Mutating a minibinder against a Fusobacterium Rrf2 family regulator

The target is an Rrf2 family transcriptional regulator from Fusobacterium, or possibly one domain of it.

Target sequence: MNLIRKESEYAIRIVKLLSNFPNNRIIKLKEISDTENISINFAAKILRNLSSKKIVNSFRGSQGGYNLAKKKINYYEIIKAIQGELKIINYKKNESNEVIKTLCKTQELCIENLRTFEIYKNQGREK

Starting binder sequence: SSNVTEEEVEAEVQELADQGFIEELAKQLKKKKGVTATEEEVKDAFVKVQLEFAKENGFNSADDALDAMLDEEEQMEKVQDKLAKIIEAQ

Modelled complex:
């Protein structure tokens, strides 16, 4: 069992892909699927979820597709959008046990570490 | 029981079509199932499958039903089989 689900990994890869295109270029579902080697159904599902959380914009029509809606986003925000809060352990707020405290601290450190990995929108010239 | 309407599903499937999903699904139906269909025929069949899926599984949101349908490769195989059957019956 993976703490970070496959869909969350794919979501991070998709957001990184979108962040690389200059001037917030609109990228089609098929291009995302082909580039990241993610099945079309998983890519569609992930992009729908990212759009509902306003991480990406979804555009309609024959020239439809996606671009990044945020100037900056970290890995944890993406993970949370896809799978919700990471839970290694589930303990009560006022736990005094030393082992439990250590495990809770470890969870907090994991989440804070993921927050340090930031993705920035490319502001470069489109070619 | 399900409160999902055909209008809600049609709107979602049109959004999928706008993103190129239905075109790719039509290609997969031809390749995997030997079924040739227009994008419109695949769209109409997908609407029927999503409505049926929502009713069978008791979803009250078209979004939730669609997410469940797209979630697993085994589920998508079942969806493709149903699409082929509906299209061939036409």
């Amino acid at each position: 069992m993976n703490l970070i689900r496959k869909e969350s990994e794919y979501a991070i890869r998709i957001v990184k892909l979108l962040s690389n295109f200059p001037n917030n270029r609109i990228i089609k579902l098929k291009e995302i699927s082909d580039t990241e080697n993610i099945s079309i159904n998983f890519a569609a599902k992930i992009l729908r979820n990212l759009s509902s959380k306003k991480i990406v914009n979804s555009f309609r029509g024959s020239q439809g597709g996606y671009n990044l809606a945020k100037k900056k986003i970290n890995y944890y925000e993406i993970i949370k959008a896809i799978q919700g809060e990471l839970k290694i352990i589930n303990y009560k707020k006022n736990e005094s046990n030393e082992v439990i405290k250590t495990l809770c601290k470890t969870q907090e450190l994991c989440i804070e570490n993921l927050r340090t990995f930031e993705i920035y929108k490319n502001q470069g010239r489109e070619k | 029981s399900s409160n999902v309407t055909e209008e809600e599903v049609e709107a979602e499937v049109q959004e999928l079509a706008d993103q190129g999903f239905i075109e790719e699904l039509a290609k997969q139906l031809k390749k995997k199932k030997g079924v040739t269909a227009t994008e419109e025929e695949v769209k109409d069949a997908f609407v029927k499958v999503q409505l049926e899926f929502a009713k069978e599984n008791g979803f009250n949101s078209a979004d939730d039903a669609l997410d469940a349908m797209l979630d697993e490769e085994e589920q998508m195989e079942k969806v493709q089989d149903k699409l082929a059957k509906i299209i061939e019956a036409q």

None of these binders has been made or assayed, so every structure and binding effect described here is a prediction.

The first candidate, L70V, has a predicted affinity far below that of the starting binder. L70, in the binder's fourth helix, rests against target N41 and K45 and forms a backbone hydrogen bond to N41. With valine, no reliable bound arrangement emerges, perhaps because the shorter, beta-branched side chain fills the site poorly and is less comfortable in a helix. The starting binder remains the incumbent, the best design so far.

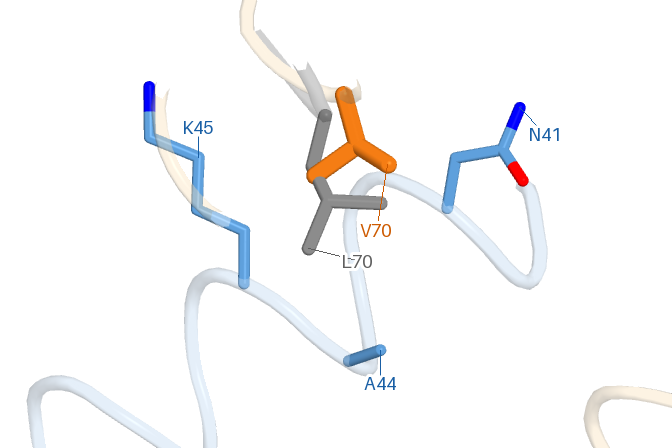
L70V beside target N41, A44 and K45, with the old side chain in gray, the new one in orange and the target's residues in blue. Each close-up shows one of several predicted models, with close polar atoms joined by dashes; the text follows the consensus of the predictions, so the two can differ.

If the binder takes on M76W, its engagement with the target will likely be enhanced. Methionine in the fifth helix only packs against target N41, whereas tryptophan, with its broad ring and NH donor, both packs and hydrogen-bonds there. New backbone hydrogen bonds also link binder D18 to target G61 and binder D67 to target K45. This candidate becomes the incumbent, and W76 is carried forward.

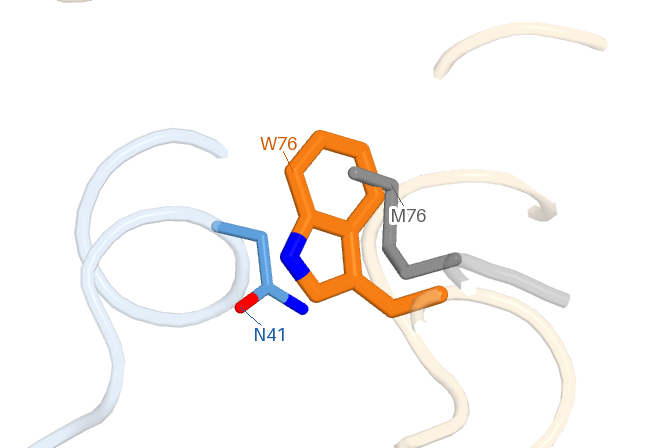
M76W and target N41.

Engineered into the incumbent, the E24D mutation is predicted to loosen binding. E24, in the second helix, lies against target K30 and I40. Aspartate keeps the I40 contact and forms a salt bridge with K30, but sits near the like charge of target D34. Repulsion and reduced packing may outweigh the new bridge, although contacts along the binder's first helix also rearrange. E24 stays.

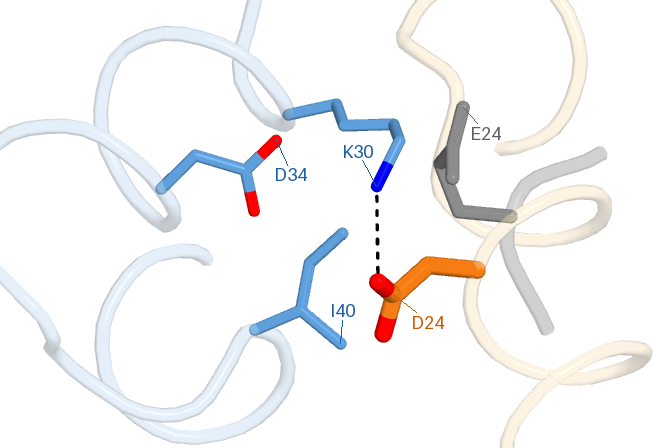
E24D among target K30, D34 and I40.

The Q28E variant's affinity probably stays about level with the incumbent's. In the second helix, glutamine and glutamate alike only graze target I40, so the added charge has no evident partner. Binder D18 loses its backbone hydrogen bond to target G61 at little apparent cost. The mutation is not kept.

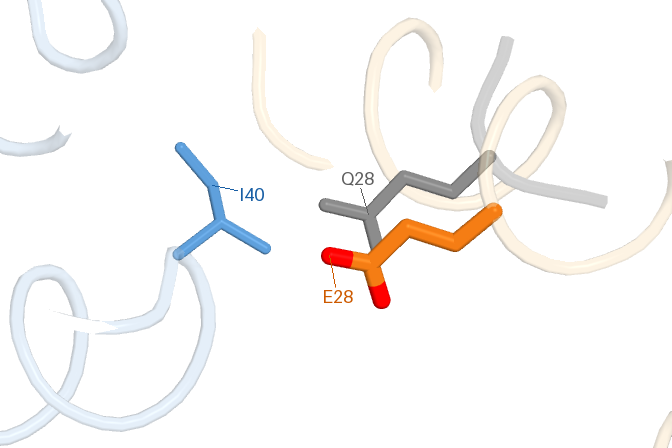
Q28E near target I40.

If the binder takes on L70N, its engagement will likely be severely impaired. Asparagine branches at the same point as leucine but is polar, and no dependable pose is found for this candidate. A similar outline seems unable to replace leucine's nonpolar surface against target N41 and K45.

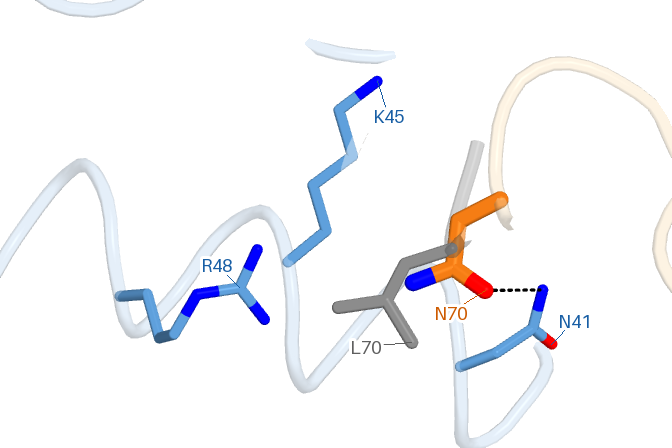
L70N with target N41, K45 and R48.

Introduced into the incumbent, L70T is expected to weaken binding greatly. Again the binder has no convincing placement on the target. Threonine is short and beta-branched like valine, and polar as well, so it plausibly cannot reproduce leucine's packing on target N41 and K45.

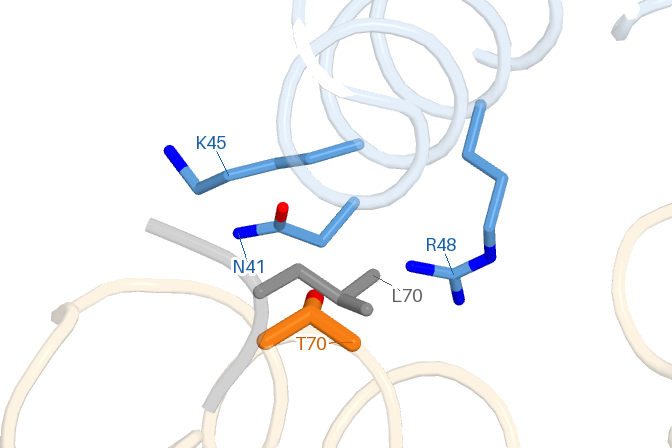
L70T alongside target N41, K45 and R48.

The L70W variant's affinity probably sinks far below the incumbent's. Tryptophan spreads across target N41, A44, K45 and R48, but the backbone hydrogen bond to N41 disappears, and binder D67 loses its hold on target K45. The large ring may prevent the fourth helix from seating closely, a reminder that touching more residues need not mean a better fit.

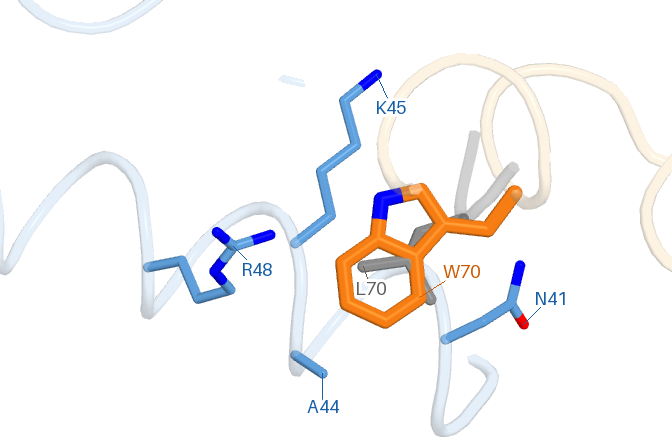
L70W against target N41, A44, K45 and R48.

With L70Q, the binder's engagement will likely be impaired, though less than with the preceding substitutions for this leucine. Glutamine is long enough to retain packing on target N41 and K45, and it hydrogen-bonds to N41 and R48. Elsewhere, binder E15 gains a salt bridge to target R60, but D18, Q19 and F21 of the binder each lose a contact. The site appears to favor a medium-sized nonpolar side chain over added hydrogen bonds, and L70 stays.

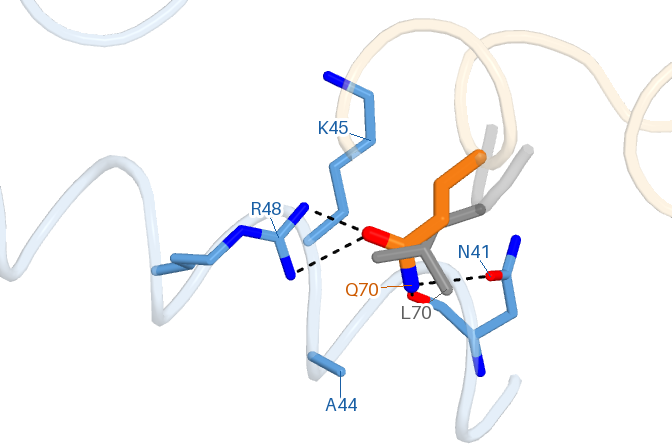
L70Q surrounded by target N41, A44, K45 and R48.

Engineered into the incumbent, the Q28L mutation is predicted to leave binding about the same. Glutamine's faint contact with target I40 gives way to no persistent contact at all. Neither a charge nor a nonpolar group has made much difference here, which suggests a peripheral position in this pose. Q28 is retained.

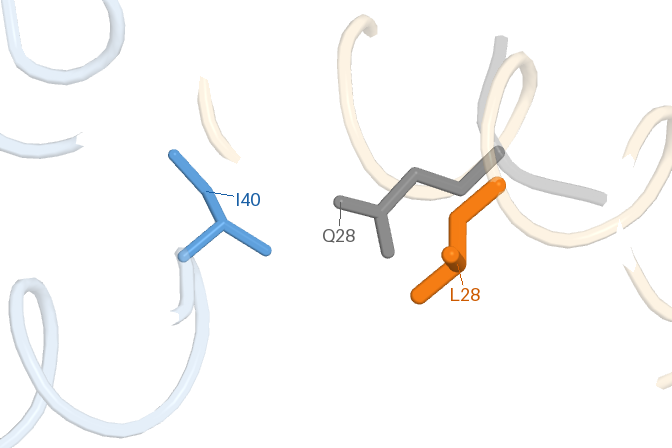
Q28L and target I40.

The E12N variant's affinity probably rises above the incumbent's. This first-helix glutamate forms a salt bridge with target R48 in the starting binder, but hardly reaches it in the incumbent, and the neutral asparagine does no more. Binder D67 even loses its contacts with target K45, so the contacts do not explain the gain. The incumbent is now M76W/E12N.

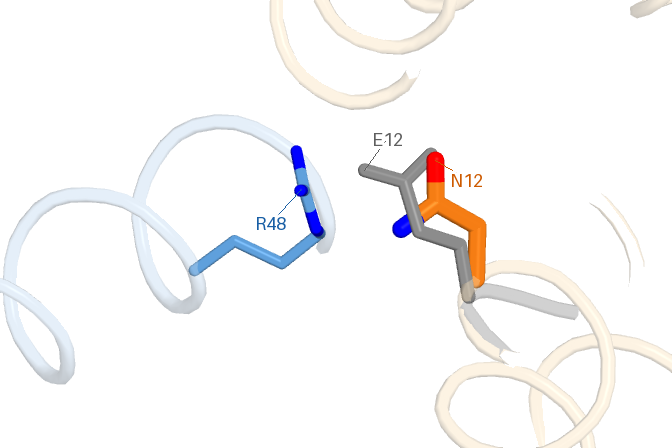
E12N near target R48.

If the binder takes on D67E, its engagement will likely be weakened. D67, in the fourth helix, forms a salt bridge with target R48. Glutamate has the same charge but an extra methylene, and instead packs on target K45 and hydrogen-bonds to N49. Binder D71 also loses a backbone hydrogen bond to target N41, and binder E72 its salt bridge to target K6. The shorter acid seems better placed for R48, and it is kept.

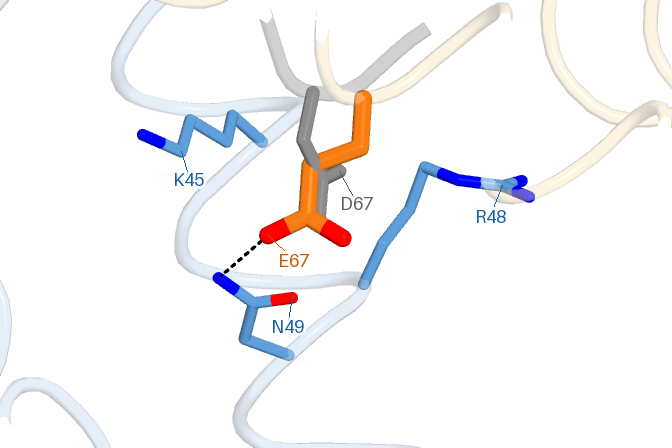
D67E with target K45, R48 and N49.

Placed in the incumbent, W76A is expected to loosen binding sharply. Alanine scarcely reaches target N41, giving up both the packing and the hydrogen bond of tryptophan. Binder L70 and D71 lose their backbone hydrogen bonds to N41, and the bridge from binder E72 to target K6 breaks. Tryptophan probably steadies this whole part of the interface, and it remains.

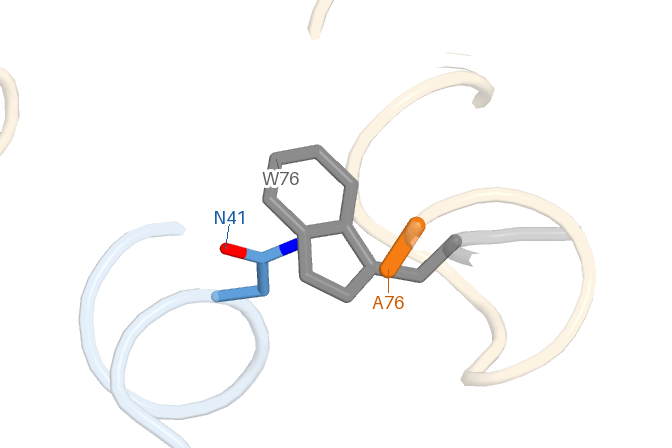
W76A facing target N41.

The E72I variant's affinity probably falls far below the incumbent's. E72, in the loop between the fourth and fifth helices, forms a salt bridge with target K6 and lies against target F42. Isoleucine still packs on F42 but cannot pair with lysine, which points to the lost charge as the likely cause. The mutation is dropped.

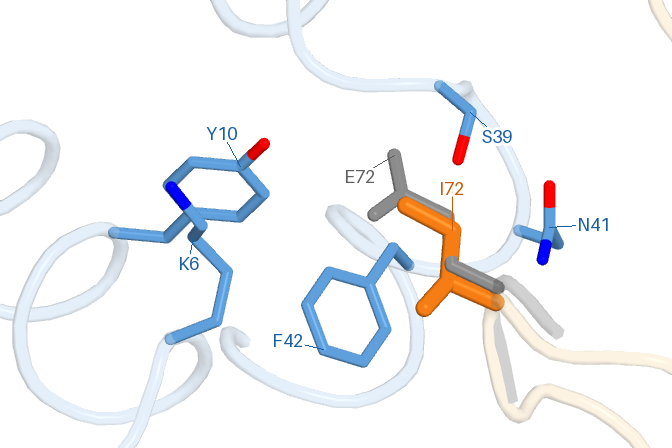
E72I with target K6, Y10, S39, N41 and F42.

If the binder takes on E15D, its engagement will likely be strengthened. In the first helix, E15 only brushes target R48, whereas aspartate packs against target R60 and forms a salt bridge with it as the binder shifts its pose. Binder D18 gives up R60, settles against target G61 and S62, and makes a backbone hydrogen bond to target K28, while binder Q19 loses its bond to target S58. The gain may come from this new seating as a whole. M76W/E12N/E15D becomes the incumbent.

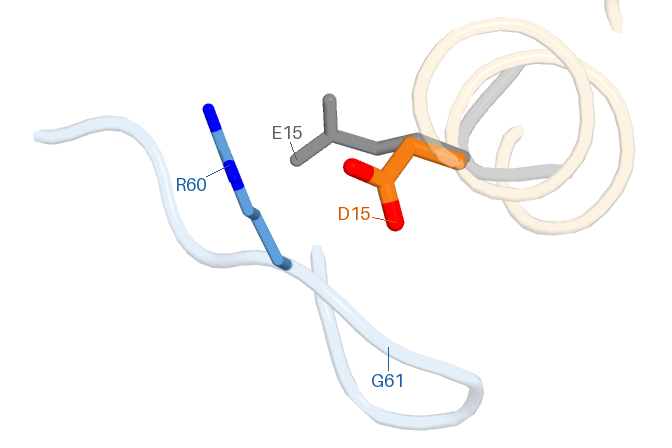
E15D with target R60 and G61, the old binder superimposed on the new pose.

Engineered into the incumbent, the L66A mutation is predicted to weaken binding greatly. L66, in the fourth helix, packs against target R48, whose long side chain offers nonpolar surface as well as charge. Alanine hardly touches it. The pose shifts, and binder D18 returns to target R60 while binder D15 stops packing there. Leucine's bulk appears to help hold the binder in position.

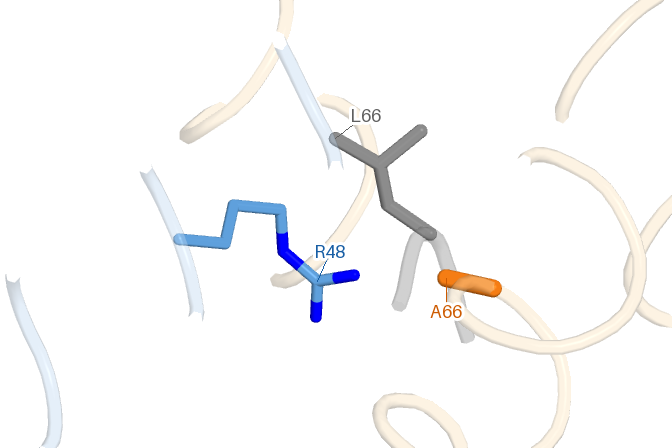
L66A beside target R48.

The L66K variant's affinity probably also drops far below the incumbent's. Lysine makes no lasting target contact and puts a positive charge where leucine met target R48. Binder D67 now packs on that arginine, but binder D63 loses its salt bridge to it, and binder F21 and Q28 lose contacts with target A44 and N41, respectively. As with alanine, lost packing is a likely cause, perhaps compounded here by repulsion. L66 stays.

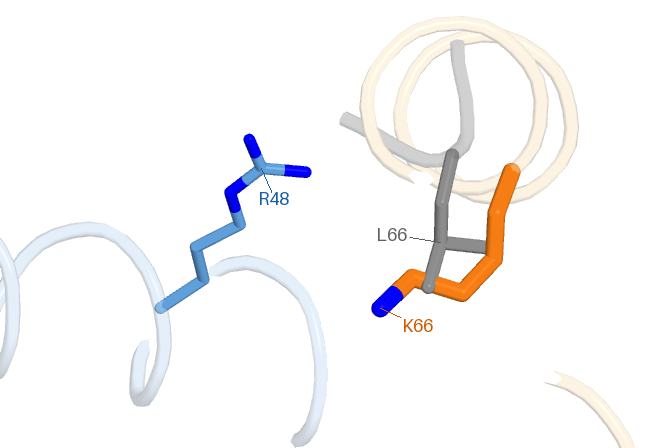
L66K next to target R48.

If the binder takes on D18N, its engagement will likely be about preserved. Asparagine keeps this first-helix position's packing on target G61 and S62 and its backbone hydrogen bond to target K28. It and binder D15 each add a hydrogen bond to the backbone of G61, without clear benefit. With D15 now paired to target R60, the charge at position 18 seems dispensable. The incumbent is unchanged.

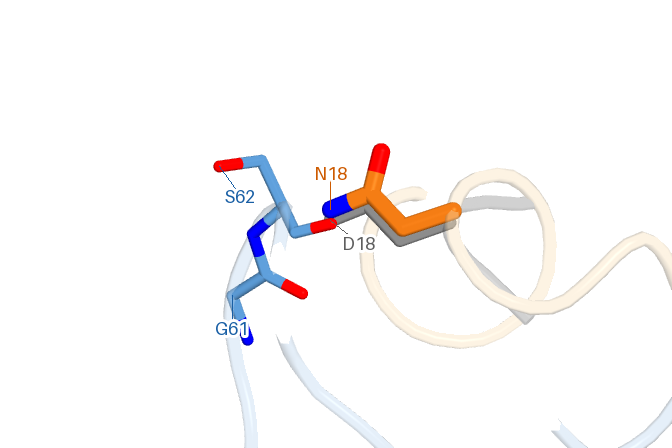
D18N with target G61 and S62.

The best design overall is M76W/E12N/E15D, which is predicted to bind far better than the starting binder, through a confidently modelled interface.

Final binder sequence: SSNVTEEEVEANVQDLADQGFIEELAKQLKKKKGVTATEEEVKDAFVKVQLEFAKENGFNSADDALDAMLDEEEQWEKVQDKLAKIIEAQ

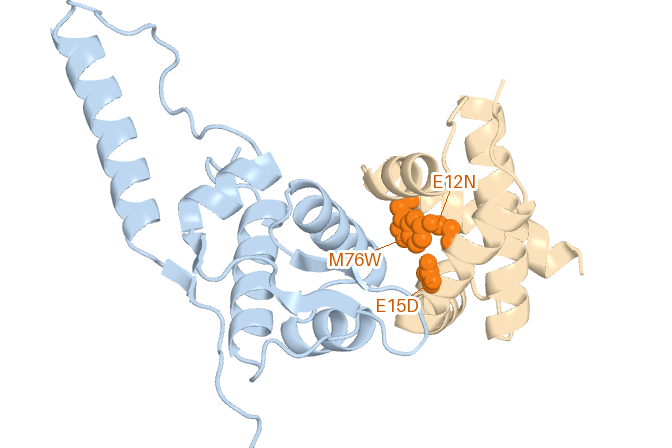
The final complex, with the target in pale blue, the binder in pale orange and the side chains that differ from the start as orange spheres.

The predictions favor a binder that covers the target helix bearing N41, A44, K45 and R48 with well-fitted, largely nonpolar side chains. Leucine is preferred at binder positions 66 and 70, and tryptophan at 76, where it both packs and hydrogen-bonds with target N41. Binder F21 adds packing on target L29, I40, N41 and A44, though it is never varied here.

Around this core, the predictions favor acids of the right length: aspartate at binder position 15 for target R60, aspartate at 67 for target R48, and glutamate at 24 for target K30 and I40. Binder D63 and D71, also unvaried, supply further salt bridges. Glutamate is preferred to isoleucine at 72, although its bridge to target K6 is not among the final design's contacts. Asparagine is favored at 12 for no evident reason, while 18 and 28 tolerate the substitutions tried. The changes to avoid are a smaller or positively charged residue at 66, a shorter, polar or oversized one at 70, and a small one at 76.